Mutating a minibinder against a BEACH domain-containing protein

Our target is a BEACH domain-containing protein, or possibly one domain of it.

Here is the target sequence: MQTLTDNRLDFHQKLEFVWDETFLTGKTYFQPPSNIKLEYPCMVYEPSGIENRNADNEPYRRNFRYSVKVISKSPLHPVIDRLLNFKYCTYDRHYVADGLNHDVFTIYN

And here is the minibinder we start from: NDPLLGFDPAEMSRSFLEAMAEMLREFLEKVERGEMSEEESQEFAEDYVKFLSEKYPDAAEAARKKLAGRSQPELYSYFQFAYDIVMLEIERQ

In silico complex, binder last:
């Protein structure tokens, strides 16, 4: 069964691949400290839970839940579409803060 | 080879990995405490590449390419990832 750290590193690479697939230049940050200056567009993510999953009469895997936020000066429809293609992705909400678009997702890995 | 690092830490000696982890942890903690300037972060990136080059020149070259021109937030993200990979390898050994 995968460790939390192994899962996070795997997930980080999947998010980096989203930028590559969309041909967009963006940054991926894991729980950045509040004092660093984020560069936009970016994805900021953090763990938000762990869920055990069972199939039939067998417990067989653990799924790691992440909150992923896409932050940009303009809509990032290609990034949003690519994130929605993740197998276990929910689009939670959109909001604007400090003139920046925020799109929030819940993604299991 | 890890796509984000460009090298495989399993090829490195334990003592080298432990020294690497120590310097990475120090950098990360200083950035988290707001004790690193952009200039100091660039200097750390140069020191990190030099450190690798002492025993692993291919890894140093890969790191140099990944780190070139990166701002402090990008360096933090890269070194955070590197630290976690190195610590996993140390634990595995």
């Amino acid at each position: 069964m995968q460790t939390l750290t192994d899962n996070r590193l795997d997930f980080h690479q999947k998010l980096e691949f989203v930028w590559d697939e969309t041909f967009l230049t963006g940054k991926t940050y894991f729980q950045p400290p509040s004092n660093i200056k984020l560069e936009y567009p970016c994805m900021v993510y953090e763990p938000s839970g762990i869920e055990n999953r069972n199939a039939d009469n067998e417990p067989y895997r653990r799924n790691f839940r992440y909150s992923v936020k896409v932050i940009s000066k303009s809509p990032l429809h290609p990034v949003i579409d690519r994130l929605l293609n993740f197998k276990y992705c929910t689009y939670d909400r959109h909001y604007v803060a400090d003139g920046l678009n925020h799109d929030v997702f819940t993604i299991y890995n | 080879n890890d796509p984000l690092l460009g090298f495989d830490p399993a090829e490195m000696s334990r003592s080298f990995l432990e020294a690497m982890a120590e310097m990475l942890r120090e950098f990360l903690e200083k950035v988290e405490r707001g004790e690193m300037s952009e200039e100091e972060s660039q200097e750390f990136a140069e020191d990190y590449v030099k450190f690798l080059s002492e025993k692993y020149p291919d890894a140093a070259e890969a790191a140099r390419k990944k780190l070139a021109g990166r701002s402090q937030p990008e360096l933090y993200s890269y070194f955070q990832f590197a630290y976690d990979i190195v610590m996993l390898e140390i634990e595995r050994q």

Every structure we discuss, and the direction of every change in binding, is a computational prediction that no measurement has confirmed.

We begin with P73K, and under this mutation the predicted affinity moves downward from that of the starting design. Pro73, in the binder's fourth helix, rests against the target's Tyr29 and Ile36. With lysine there, the binder cannot be placed on the target with confidence. A long, charged side chain may be a poor match for these largely nonpolar neighbours. The starting design remains the running best.

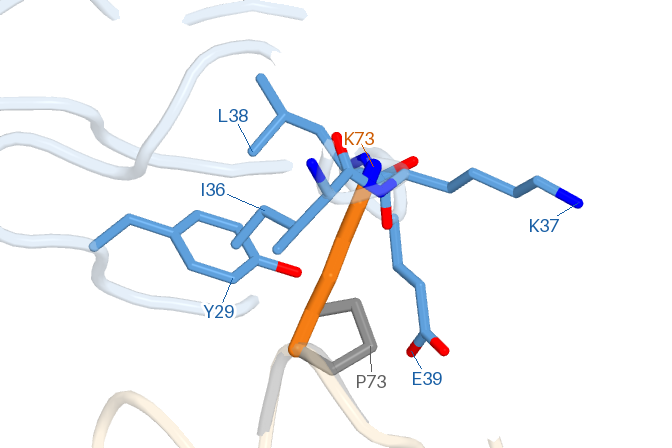
P73K laid onto the earlier pose near target Tyr29, Ile36 and Glu39, with the old side chain gray, the new one orange and target residues blue. These views use one predicted model apiece and draw its polar contacts as dashes; a bond that most other predictions lack is treated as absent in the text.

Round two is S71H, and predicted binding holds steady versus the running best. Ser71, in a binder loop, forms a hydrogen bond to the target's Glu39, whereas histidine only grazes that residue. This suggests that the bond contributes little, perhaps because water can take its place. We keep the serine.

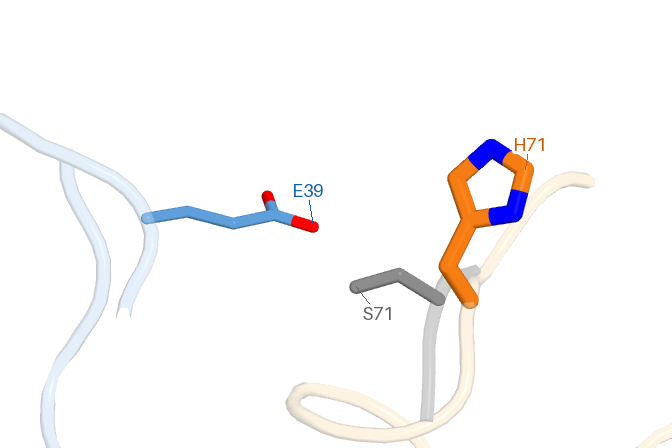
S71H beside the target's Glu39.

With L88W, the binder is predicted to grip the target worse. Leu88 lies toward the far end of the binder's fourth helix, against the target's Asp6. The tryptophan variant yields no reliable bound arrangement, so we can only suspect that its broad double ring is hard to accommodate there. Leucine stays.

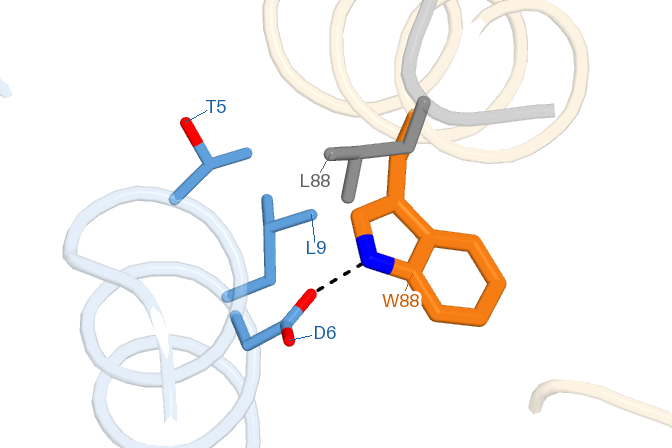
L88W with the target's Thr5, Asp6 and Leu9.

In round four, the binder with P73A should bind the target far more avidly than the running best, according to the prediction. Where proline touches the target's Tyr29 and Ile36, alanine keeps only Tyr29, so added contact does not explain the gain. Alanine is small and well suited to a helix, and it may let this part of the binder settle more comfortably against the target. We carry P73A forward in the new running best.

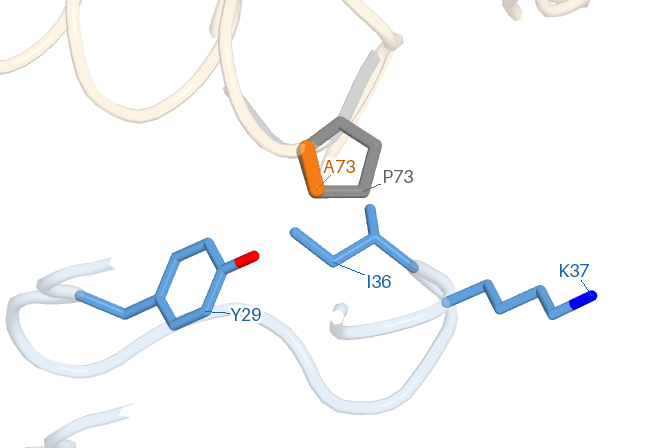
P73A with the target's Tyr29, Ile36 and Lys37.

Under D2K, the computed affinity hardly moves. Asp2, in the binder's opening loop, makes a hydrogen bond to the target's Gln13, while lysine finds no lasting partner. Since we can lose that bond and reverse the charge with so little effect, this position probably bears little of the load. The mutation is not kept.

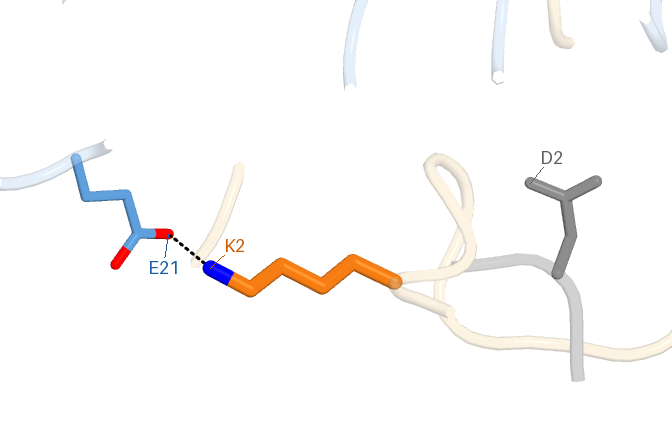
D2K and the target's Glu21, with the old binder laid onto the new pose.

Round six brings Y76V, and modelled binding deteriorates sharply versus the running best. From the binder's fourth helix, Tyr76 lies against Pro33 and Ile36 in a target loop. With valine, the binder's placement becomes uncertain. Aromatic rings sit well on proline and aliphatic side chains, and valine is probably too short to cover the same surface, besides being less at home in a helix. We keep the tyrosine.

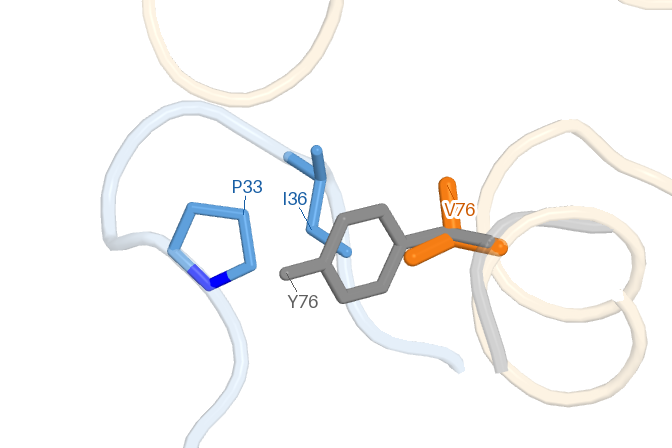
Y76V laid onto the earlier pose, next to the target's Pro33 and Ile36.

With G34N, we expect the binder to hold the target less well. Gly34, in a binder loop, only brushes the target's Asn35, and asparagine makes fuller contact with it, so the contacts do not account for the loss. One possibility is that the loop needs a backbone shape that glycine adopts more easily. Glycine stays.

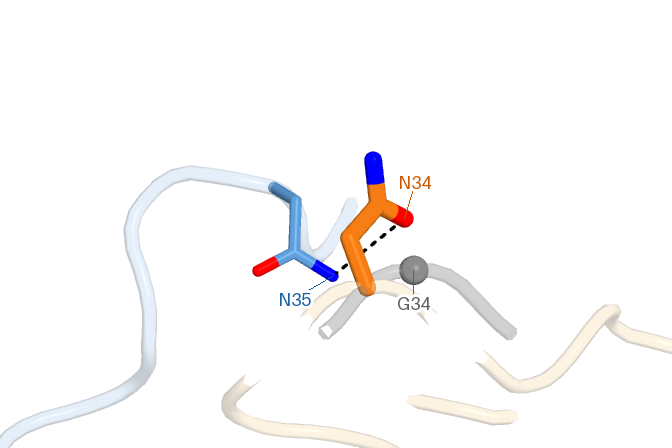
G34N beside the target's Asn35.

In round eight, the binder with Q72E is predicted to bind much less avidly than the running best. Gln72, near the start of the binder's fourth helix, lightly touches the target's Ile36, and glutamate has no persistent contact. That seems too small a difference for so large a drop. The new negative charge may be unwelcome in a region that already holds the binder's Glu74 and the target's Glu39. We retain glutamine.

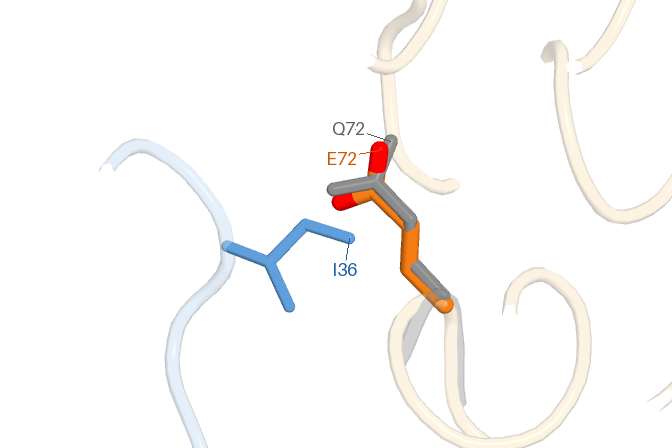
Q72E near the target's Ile36.

Under L88M, the modelled affinity goes down. In the running best, the binder's Leu88 sits against the target's Thr5 and Asp6, and methionine reaches the same residues. The contacts therefore leave the result unexplained, although a more flexible side chain may cost more to hold in place. Leucine, now favored over both methionine and tryptophan, remains.

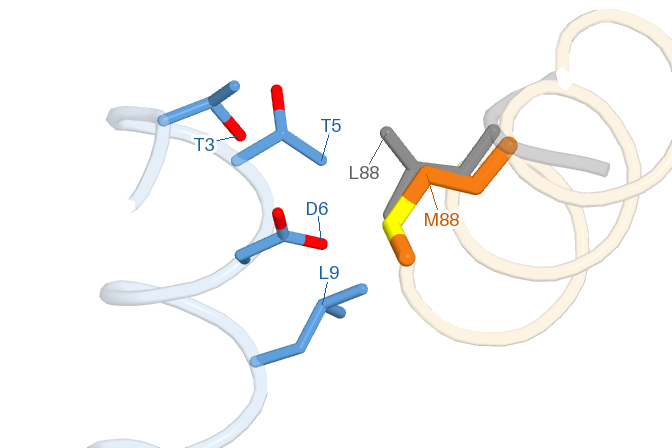
L88M with the target's Thr3, Thr5, Asp6 and Leu9.

Round ten is Q80L, and predicted binding falls far below that of the running best. Gln80, midway along the binder's fourth helix, both leans on the target's Phe30 and forms a hydrogen bond to its backbone. The leucine variant gives no trustworthy picture of the complex. Its side chain cannot make that bond, and it may leave a polar group on the target's strand without a partner. Glutamine stays.

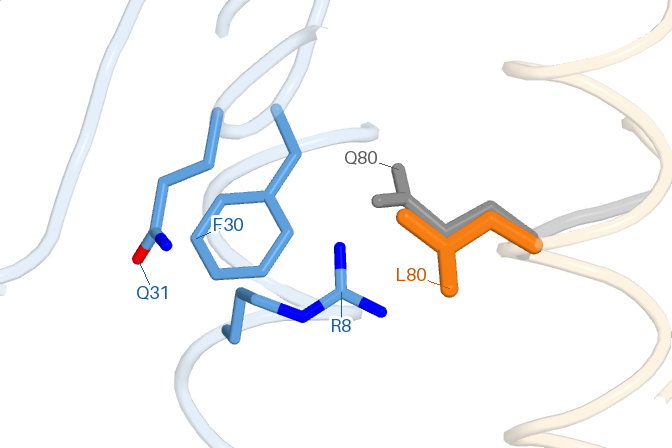
Q80L with the target's Arg8, Phe30 and Gln31.

With S77L, the binder's computed grip on the target is far worse. Ser77 is about one helical turn from Gln80, and it too makes a hydrogen bond to the target's backbone, here at Thr28. With leucine, no dependable binding position emerges. The mutation removes the hydroxyl and adds bulk where helix and strand presumably come close, and either change could matter. We keep the serine.

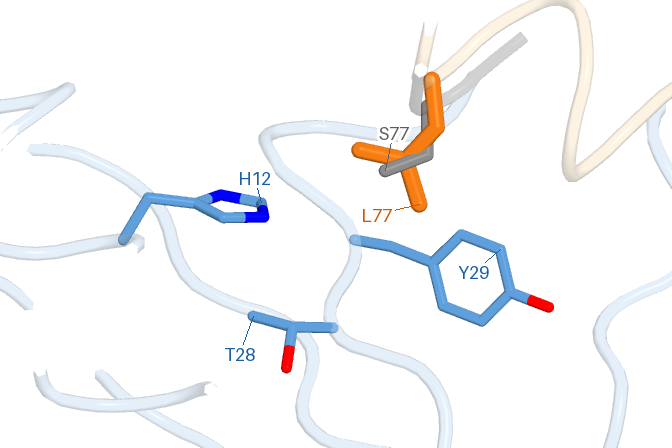
S77L with the target's His12, Thr28 and Tyr29.

In round twelve, the binder with Q80W is expected to bind far less avidly than the running best. Tryptophan still lies against the target's Phe30, but the backbone hydrogen bond is gone, and the interface shifts. The binder's Leu4 trades the target's Gln13 for Leu9, and binder residues Gln72 and Ala73 settle against the target's Ile36. Meanwhile the binder's Asp2 loses its bond to Gln13, and its Glu32 leaves the target's Pro33.

The new contacts evidently do not compensate. Neither leucine nor tryptophan reproduces glutamine's amide, which points to the backbone bond as an important part of what Gln80 does. The running best is unchanged.

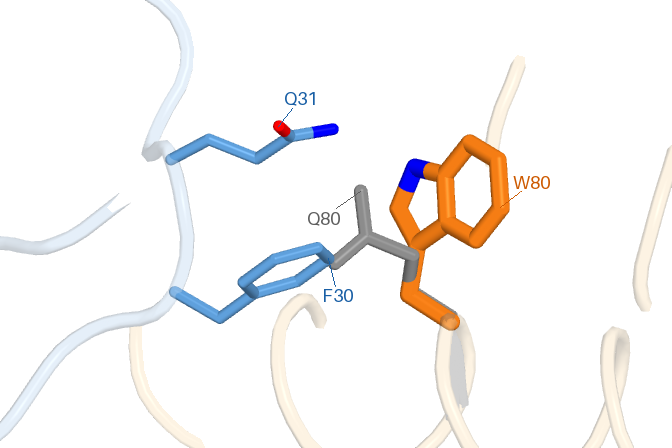
Q80W near the target's Phe30 and Gln31, with the old binder laid onto the new pose.

Under A73F, the predicted affinity moves steeply downward. The binder's Ala73 nestles against the target's Tyr29, and with phenylalanine we cannot say with confidence where the binder sits. Alanine has now fared better here than proline, lysine and phenylalanine, so the simplest reading is that space is tight and a small side chain fits best. Alanine stays.

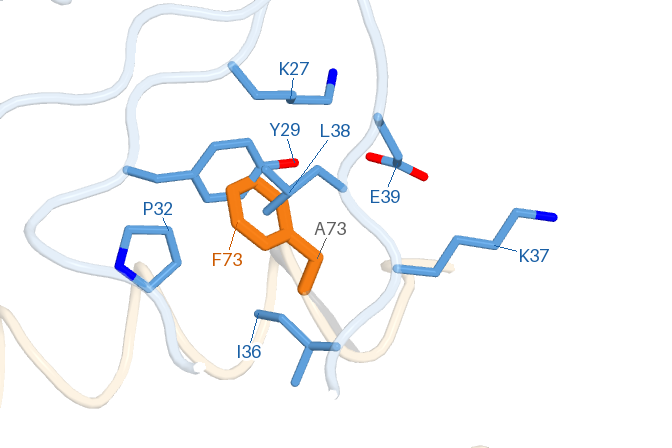
A73F laid onto the earlier pose, among target residues including Lys27, Tyr29, Pro32 and Ile36.

Round fourteen is L4V, and computed binding stays level with the running best. Leu4, in the binder's opening loop, rests on Gln13 and Glu16 of a target helix, while the shorter valine merely skims the target's His12 and Gln13. As with Asp2, giving up contact costs little, which suggests that this end of the binder is peripheral. We continue with leucine.

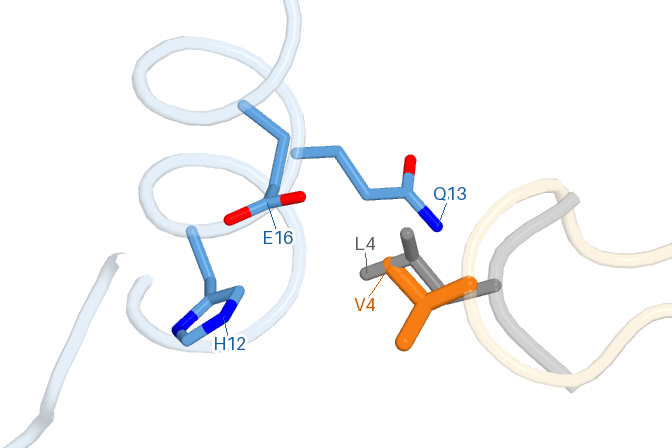
L4V with the target's His12, Gln13 and Glu16.

With S71E, the binder is predicted to grip the target less firmly. The hydrogen bond from the binder's Ser71 to the target's Glu39 gives way to a negative charge close to that same glutamate. Recall that histidine also gives up the bond, with no clear penalty. Repulsion between like charges is therefore the likelier cause, and serine stays.

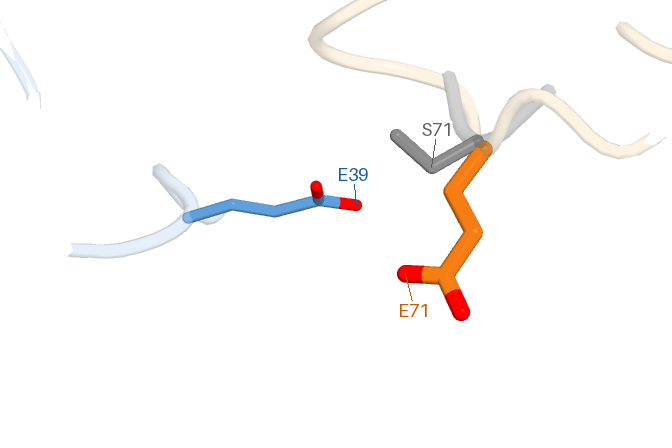
S71E beside the target's Glu39.

In round sixteen, the prediction is that the binder with I85Y should bind more avidly than the running best. Ile85, on the binder's fourth helix, touches the target's Leu9, and so does tyrosine. Next door, the binder's Asp84 stops pressing against the target's Thr5 and Leu9. These contacts alone do not explain the improvement, though the flat ring may offer Leu9 a better surface than branched isoleucine does. I85Y joins P73A in the running best.

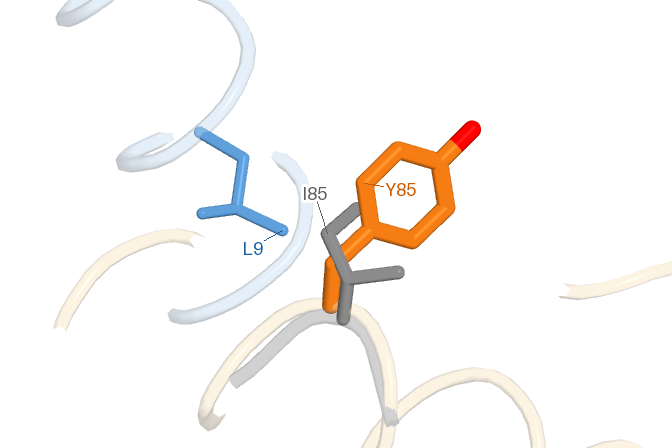
I85Y beside the target's Leu9.

Under S77N, the computed affinity drops a long way. Like serine, asparagine forms a hydrogen bond to the backbone of the target's Thr28, but a turn along the helix, the binder's Phe81 loses touch with the target's Gln13. So keeping the bond is not enough. Both asparagine and leucine are larger than serine, and the extra bulk may push the helix out of its preferred position. We keep Ser77.

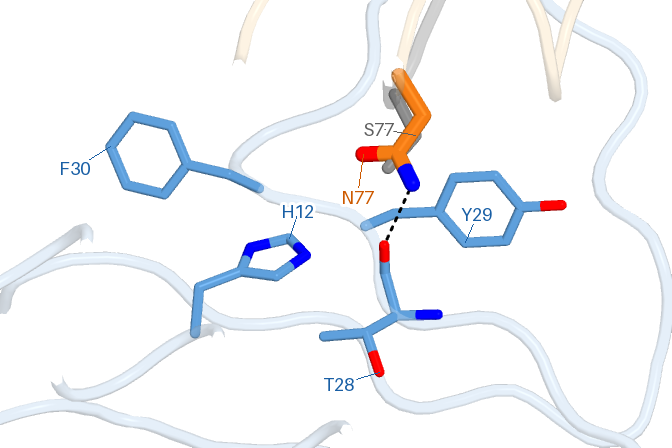
S77N with the target's His12, Thr28, Tyr29 and Phe30.

Round eighteen is A68S, and predicted binding holds steady versus the running best. Position 68 lies in a binder loop, where neither alanine nor serine makes sustained contact with the target. The added hydroxyl presumably has nothing on the target to engage, and the mutation is not carried forward.

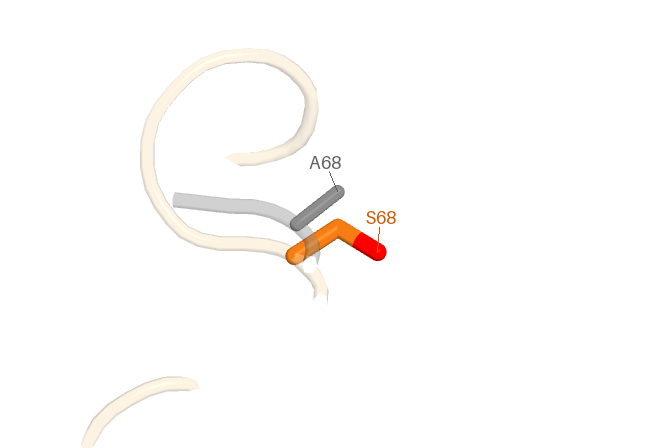
A68S, with no target residue close enough to be drawn.

The best design overall, then, carries P73A and I85Y. It is predicted to bind far better than the starting design, and its interface is modelled with confidence.

Here is its sequence: NDPLLGFDPAEMSRSFLEAMAEMLREFLEKVERGEMSEEESQEFAEDYVKFLSEKYPDAAEAARKKLAGRSQAELYSYFQFAYDYVMLEIERQ

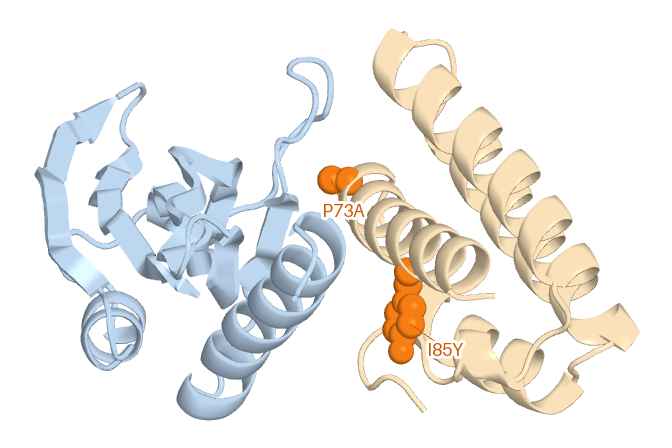
The whole final complex, with the target pale blue, the binder pale orange and the side chains changed by P73A and I85Y as orange spheres.

So what does this target want from a binder? The predictions favor an interface carried by the binder's fourth helix, with small side chains where it appears to come closest. That means alanine at position 73, against the target's Tyr29, and serine at 77, bonded to the backbone of the target's Thr28. They also favor glutamine at 80, whose amide reaches the backbone of the target's Phe30, and the large ring of tyrosine at 76, over the target's Pro33 and Ile36.

Farther along, they prefer tyrosine to isoleucine at binder position 85, facing the target's Leu9, and leucine at 88, facing its Thr5 and Asp6. In the final model, the binder's Phe81 also covers the target's Leu9, His12 and Gln13, while binder residues Glu74, Asp84 and Arg92 form salt bridges with the target's Lys27, Arg8 and Asp6, respectively. From the binder's first helix, Val31 and Glu32 meet the target loop around Pro33 to Ile36. None of these additional binder residues is mutated here, so their individual worth is untested.

The substitutions tried at binder positions 2, 4 and 68 make little predicted difference, as does histidine at 71. What the predictions advise against is adding bulk at 73 or 77, swapping the ring at 76 for a short branched side chain, replacing the amide at 80 with a hydrophobic group, putting methionine or tryptophan at 88 or asparagine at 34, and adding negative charge at 71 or 72, on the side of the interface where the target presents Glu39.